The starting design is a 79-residue minibinder modelled with its strands lying across a sheet of its target, a bacterial ribonucleoside-diphosphate reductase.

Target sequence: MSTTTRARPRSLPSTTTKLQTEFGNLYVTVSVDEDGEPFEVFGWLGKGGSFQHGVTELACRLISLHLRRGTPVDEIVEQCRGIQEMQPFFNQIDGRSVAVLGLGDGIAHILSSHMKAREERQPEQEVEAEREADVKAAA

Starting binder: MTIVQELRKRGYKVFVVGSNVVAQLPVELSKVEKTKAEAERLAARFYEEKGVGNYFVDYDEVSDDIILNLFNVPEEERQ

Structure prediction before any mutation:
């Protein structure tokens, strides 16, 4: 356990994913906190001032509010998954061809991808901790 | 000159969303590569010199725009 007297940097790591849609590229930027949990989602679709842009901004602002208040990501995914208001476009997500049905569905896929990547890191950390415990027990 | 003012002077339509700045510039197909490269140099300068936290530049083939997104832009630069 460590104590610090300095303010921590406020910038957060982020990744932008591009999904192709009939209205243009949907850019979804997910920022993560110190624990690697999604903290903020910023989205952009279409020309500025368009209906698609406005709905995308609204959705992402509300999702971000929920994330900052601690709503589990899987509950947000459940609310967004499967919403279809566009012609489906196939995108490559995690090496698989996925039909993206619309704005909410696209965001759900991206958030799910972030959670899947985090789960893969956690097993590695658990194996390392178990290996250290085994070594001590054998000594 | 602020990031918003400079982008508008260069012909971008600029939107400020919280601490983020999004800019769009219509582009002819024959000039996409050149215009995208110019946008990338500009965004990199903002990142290095004006405290922008992150950025990306892309071409959206549906709207025929160069898109420049800047994240965590200092408040004084968003005017």

The binder's first two strands cover target F42 and W44, while its third and fourth run past target T16, K18, Y27 and T29. All structures and binding changes here are computed, and none is measured in the lab. Each step applies edits to the working design, the best binder so far.

If we make I67→F/N69→I, do we lose affinity? On the binder's fourth strand, I67 rests on target Y27, and N69 only grazes target F42 and W44. No, we gain a great deal of predicted affinity, and this becomes the working design. F67 reaches both Y27 and W44, and I69 settles against F42. Greasier side chains probably suit this aromatic patch, though the credit can't be divided. Binder Y59 also gains a backbone hydrogen bond to target K18, and D60 gains bonds to target N25 and Y27.

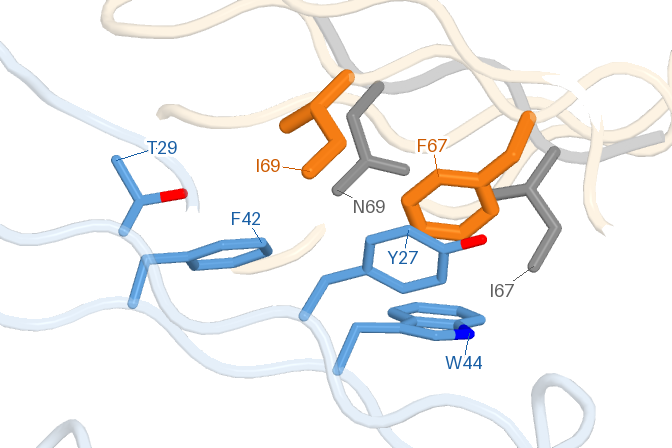
I67→F/N69→I near target Y27, F42 and W44, with old side chains gray, new ones orange and target residues blue. The close-ups each come from a single predicted structure, whose polar contacts are dashed; the text follows the consensus of the predictions, so the two can differ.

Which way would binding move with D60→N/V62→Y? D60, on the third strand, hydrogen-bonds to target N25 and Y27, and loop residue V62 touches target G24. Sharply downward, the prediction says. N60 keeps the bond to N25 but loses the one to Y27, while Y62 spreads over G24 and N25. The missing charge or the added bulk could be responsible.

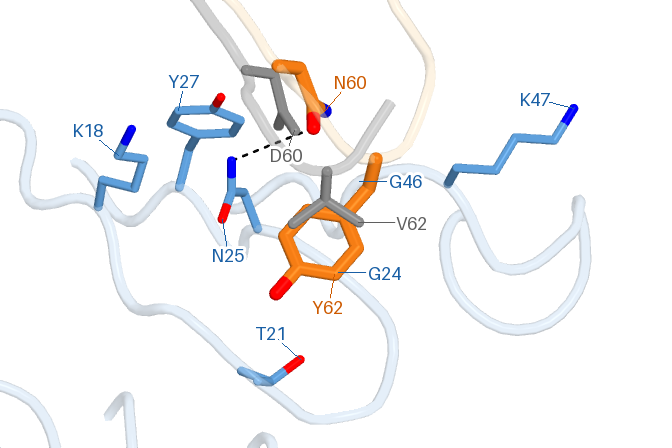
D60→N/V62→Y near target G24, N25 and Y27.

Does the N20→W/V22→K variant bind more tightly? Both second-strand residues touch target F42, and V22 also meets target W44. No, modelled binding is much weaker. W20 stretches to target E57 and R61, but K22 leaves F42, lying against W44 and target H53. A charge beside aromatic rings may be costly, and tryptophan may be too big.

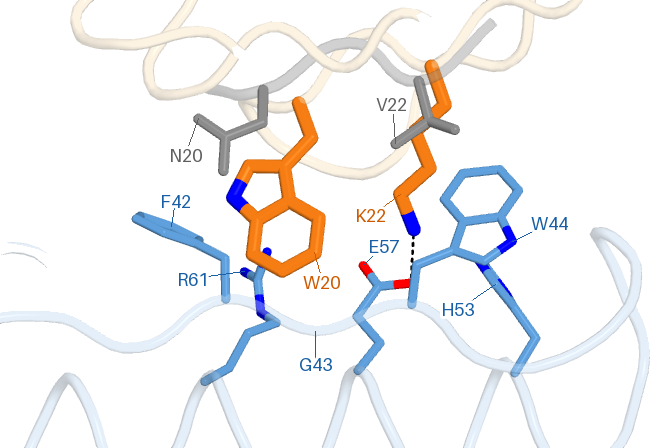
N20→W/V22→K near target F42, W44, H53, E57 and R61.

What does F15→L/D58→F do to binding? F15, on the first strand, covers target W44 and G48. D58, on the third, forms a salt bridge with target K18 and a hydrogen bond with target Y27. Predicted binding is about unchanged, so the working design stays. The binder shifts, L15 retains only W44, and F58 leans on Y27. D58's polar links seem dispensable here, perhaps offset by new bonds to the target backbone at R10 and L12.

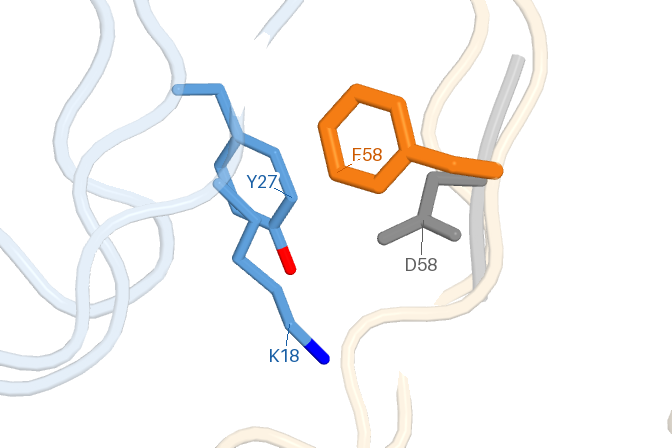
D58→F beside target K18 and Y27.

Do we lose affinity with F15→E/V17→Y/F56→L? F15 lies over target W44 and G48, its strand neighbour V17 meets target F42 and E57, and third-strand F56 sits on target T16 and Y27. Yes, computed affinity falls steeply. Y17 adds W44 and a hydrogen bond to target H53, but the binder moves, L56 loses T16, and E15 puts a charge against W44. Any of these could outweigh the tyrosine's extra reach.

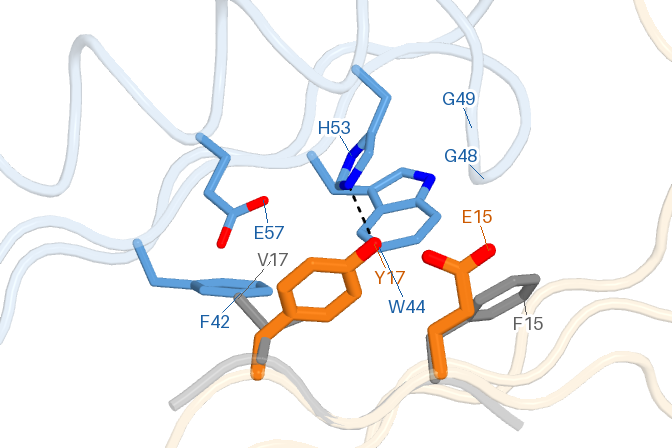
V17→Y/F15→E near target F42, W44, H53 and E57.

Suppose the working design acquires F56→W/D60→E/F67→L: where does binding go? F56 touches target T16 and Y27, D60 bonds to target N25 and Y27, and F67 spans Y27 and target W44. Downward, in the model. W56 and L67 keep the same partners, while E60 holds N25 but releases Y27. The longer acid may fit less well, and leucine lacks a flat face to offer the target's rings.

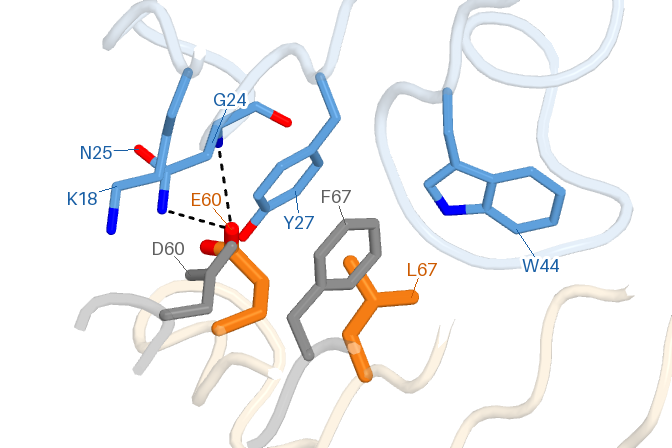
D60→E/F67→L near target N25, Y27 and W44.

Is the binder tighter with V62→F/F67→G? V62 touches target G24, and F67 lies against target Y27 and W44. No, it is predicted to be weaker. F62 adds contact with target N25, but G67 has no lasting partner, and binder D60 loses its bond to Y27. Glycine probably leaves a gap in the aromatic patch and may loosen the strand.

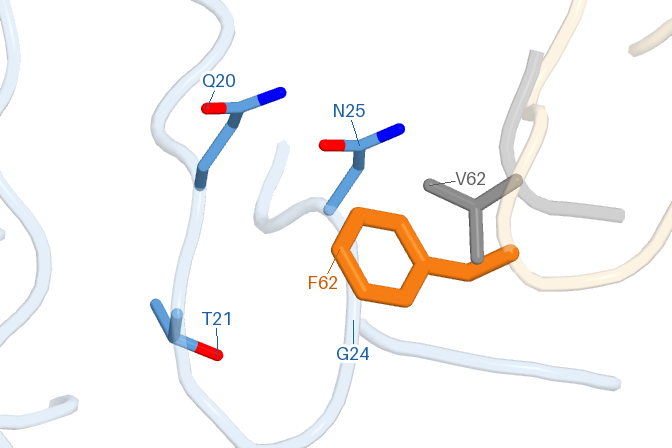
V62→F beside target G24 and N25.

How does G53→D/F67→W affect binding? G53, on the third strand, bonds through its backbone to target S11, while F67 contacts target Y27 and W44. It badly impairs computed binding. D53 keeps the backbone bond, and W67 keeps both partners and adds target G46, although binder Y59 lets go of target K18. The contacts explain little. Crowding at either site is possible.

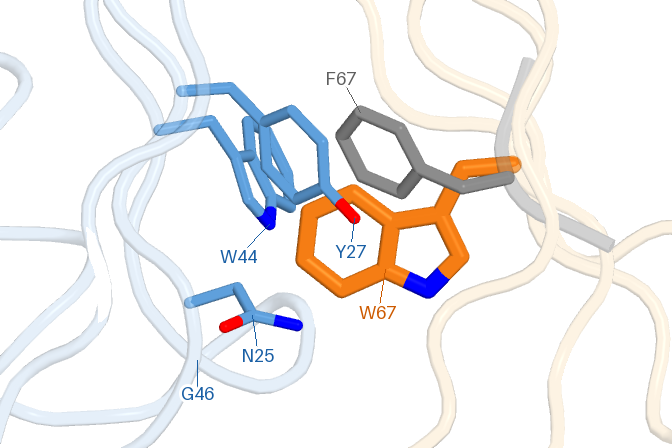
F67→W among target Y27, W44 and G46.

If we make V22→M/E61→V, does affinity drop? V22 sits on target F42 and W44. Loop residue E61 forms a salt bridge with target K18 and a hydrogen bond with target N25. Yes, predicted affinity drops a long way. M22 keeps both aromatic partners, but V61 engages nothing, the binder shifts, and its D60 loses the bonds to N25 and Y27. Removing the acid may unsettle this whole polar cluster.

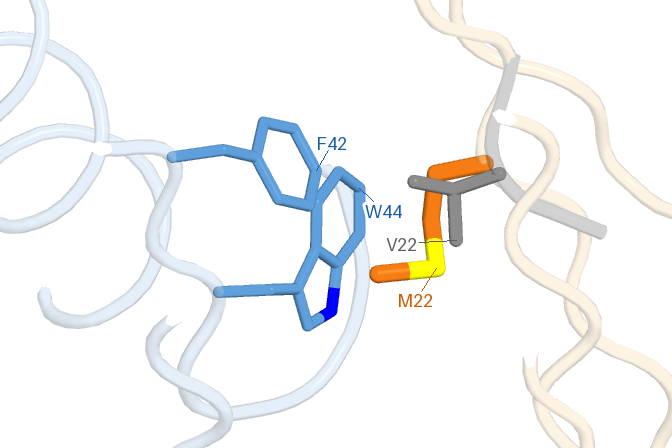
V22→M against target F42 and W44.

In which direction would V62→I/D65→E take binding? V62 touches target G24, and fourth-strand D65 now has no stable partner. Probably nowhere: the prediction is flat, and the working design stands. The binder shifts, I62 also reaches target N25, and E65 remains unengaged. These conservative swaps at the edge seem to be tolerated.

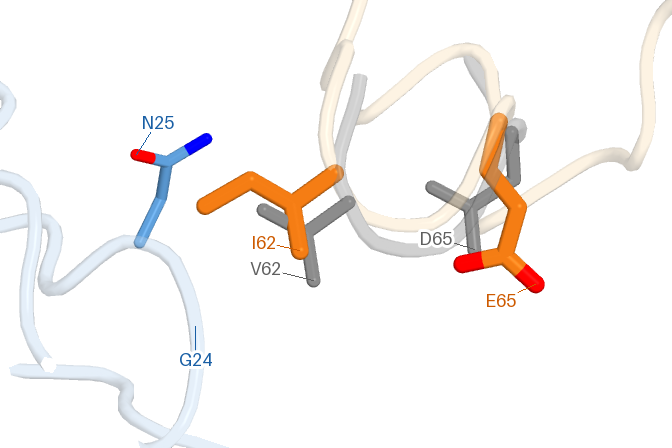
V62→I/D65→E with target G24 and N25.

Does N20→G/Y59→W give a tighter binder? N20 touches target F42, and third-strand Y59 makes its backbone bond to target K18. No, modelled binding is far weaker. G20 loses F42, while W59 gives up K18 and merely brushes target N25 and Y27. As the binder shifts, its E61 also loses the salt bridge to K18. Either swap may disturb the sheet that positions these groups.

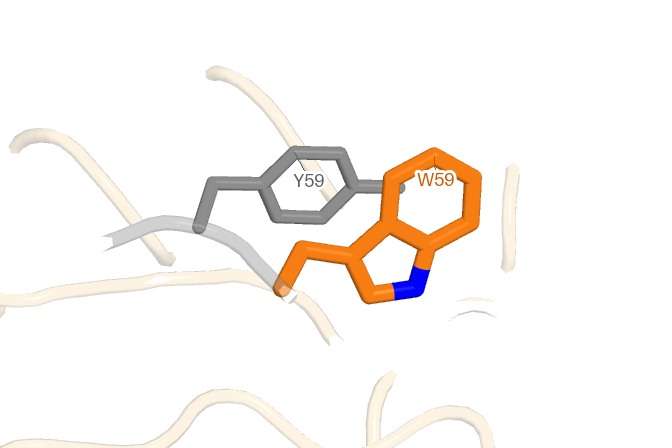
Y59→W, with no target residue close enough to be drawn.

What do the edits E61→L/I69→V do to binding? E61 holds target K18 and N25, and I69 rests on target F42. They reduce it, by prediction. V69 still touches F42, but L61 finds no partner, the binder moves, and its D60 loses a bond to N25. Leucine can neither pair with a lysine's charge nor hydrogen-bond through its side chain, a likely cost, though the smaller valine may contribute.

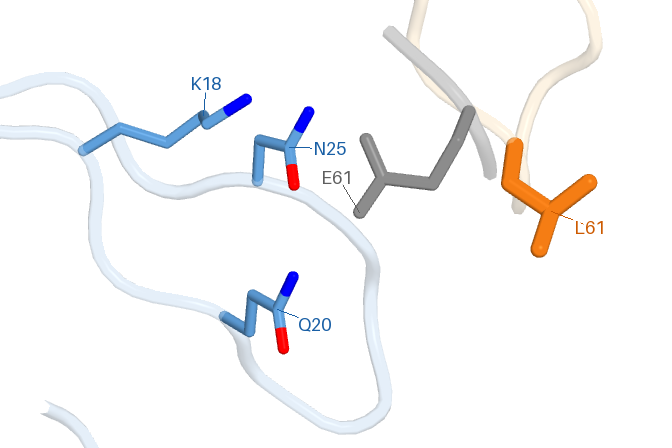
E61→L near target K18, Q20 and N25.

Would Y47→K/V62→D cost us affinity? Binder Y47, in the second helix, skims target P9, and V62 touches target G24. Yes, computed affinity falls. The new lysine makes no lasting contact, while D62 hydrogen-bonds to target N25. Another acid beside binder D60 and E61 may bring repulsion, or the tyrosine may have supported the fold.

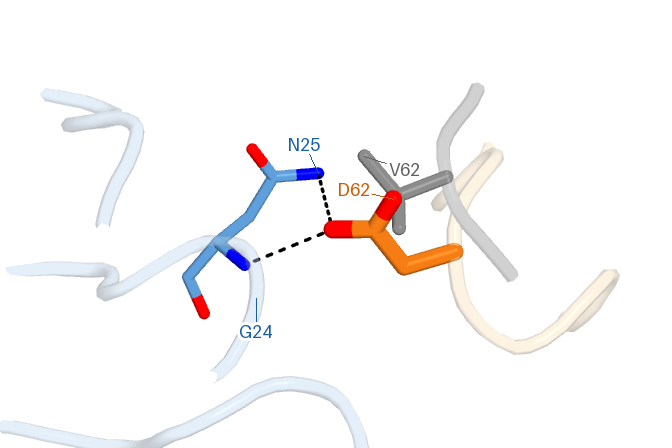
V62→D beside target G24 and N25.

With F15→V/E61→I, which way does binding go? F15 covers target W44 and G48, and E61 links to target K18 and N25. Steeply down, in the model. V15 keeps only W44, I61 has no partner, and binder D60 loses its bonds to Y27 and the N25 side chain as the pose changes. Every hydrophobic replacement of E61 has accompanied a decline, which points to the acid, though it never changes alone.

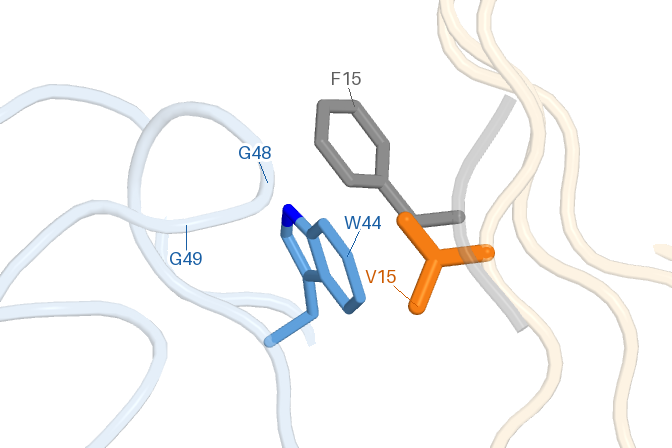
F15→V near target W44, G48 and G49.

Does the F15→T/S19→A/E48→K variant hold the target more tightly? F15 lies over target W44 and G48, whereas binder S19, in a loop, and E48, in the second helix, have no stable target contacts. Yes, it is predicted to bind more tightly, and it becomes the working design. T15 keeps W44, while A19 and K48 stay unengaged. Binder N54 gains a bond to the backbone of target L12, V62 meets target K47, and D58 leaves target Y27. A large ring at binder position 15 seems unnecessary, but the gain could be indirect and can't be assigned to one edit.

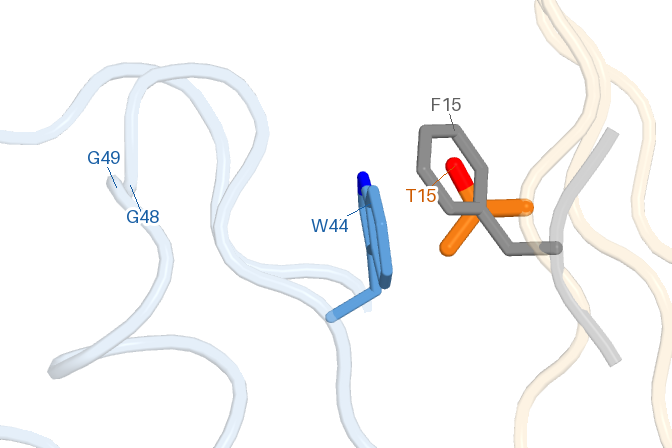
F15→T near target W44, G48 and G49.

What effect does V22→I/F67→I have on binding? V22 contacts target F42 and W44, and F67 spans target Y27 and W44. It weakens predicted binding. I22 keeps its partners, but I67 loses both, and the shifted binder's V17 comes away from W44. Isoleucine probably can't bridge the rings as phenylalanine does, which fits the first step.

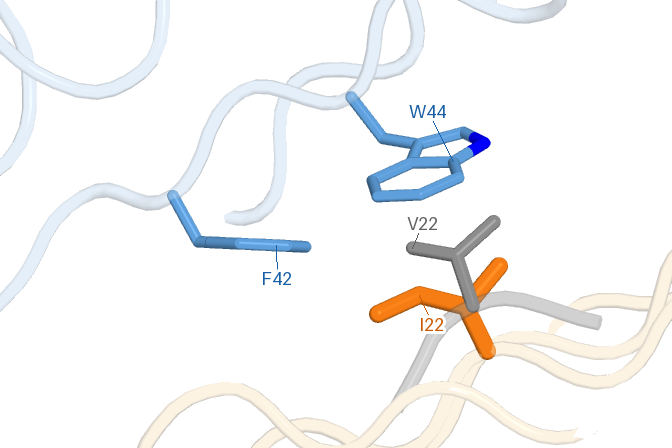
V22→I against target F42 and W44.

If we make F67→W/F71→K, do we lose affinity? F67 sits against target Y27 and W44, and F71, further along the strand, covers target T29 and F42. Yes, the computed loss is large. W67 again adds target G46, while K71 stays on T29 and bonds to target T16 but abandons F42. The binder shifts, losing bonds to target S11, L12 and S14. Uncovering F42 probably hurts, and tryptophan may again be too bulky.

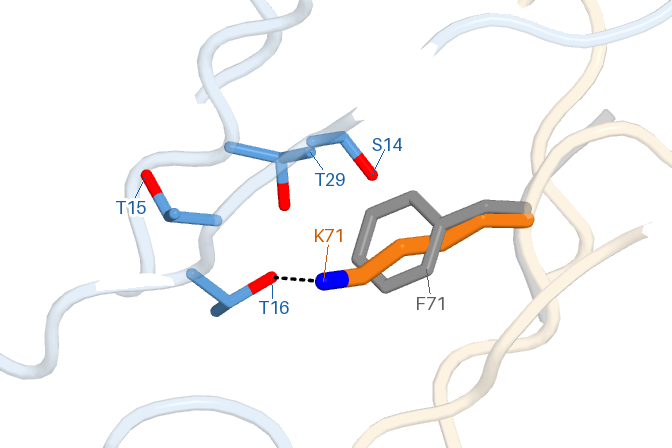
F71→K near target S14, T16 and T29, with the old binder laid onto the new pose.

The best design overall carries I67→F/N69→I and F15→T/S19→A/E48→K. It is predicted to bind far better than the start, with a confidently modelled interface.

Final binder: MTIVQELRKRGYKVTVVGANVVAQLPVELSKVEKTKAEAERLAARFYKEKGVGNYFVDYDEVSDDIFLILFNVPEEERQ

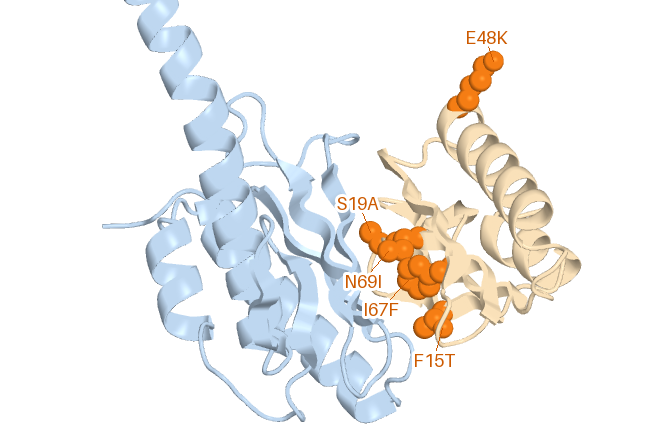
The final complex, with the target pale blue, the binder pale orange and side chains that differ from the start as orange spheres.

For this target, the predictions favor a snug hydrophobic cover over its Y27, F42 and W44. On the binder, that means phenylalanine at 56, 67 and 71, isoleucine at 69 and valine at 17 and 22, with modest side chains such as T15 and N20 alongside. Beside that patch, they favor binder D60 hydrogen-bonding to target N25 and Y27, and E61 pairing with target K18 and N25. Bonds from binder G51, G53, N54 and N72 secure the target's R10 to S14 stretch, largely through backbone atoms. Binder positions 58 and 65 look more forgiving, and 62 accepts valine or isoleucine.

Since edits always come in groups, the warnings are inferences. The predictions disfavor new charges against the aromatic patch, hydrophobic residues at binder 61, rings or an acid at 62, tryptophan or glycine at 20, and both larger and smaller substitutes for F67. A side chain that touches more of the target is often no gain in predicted binding.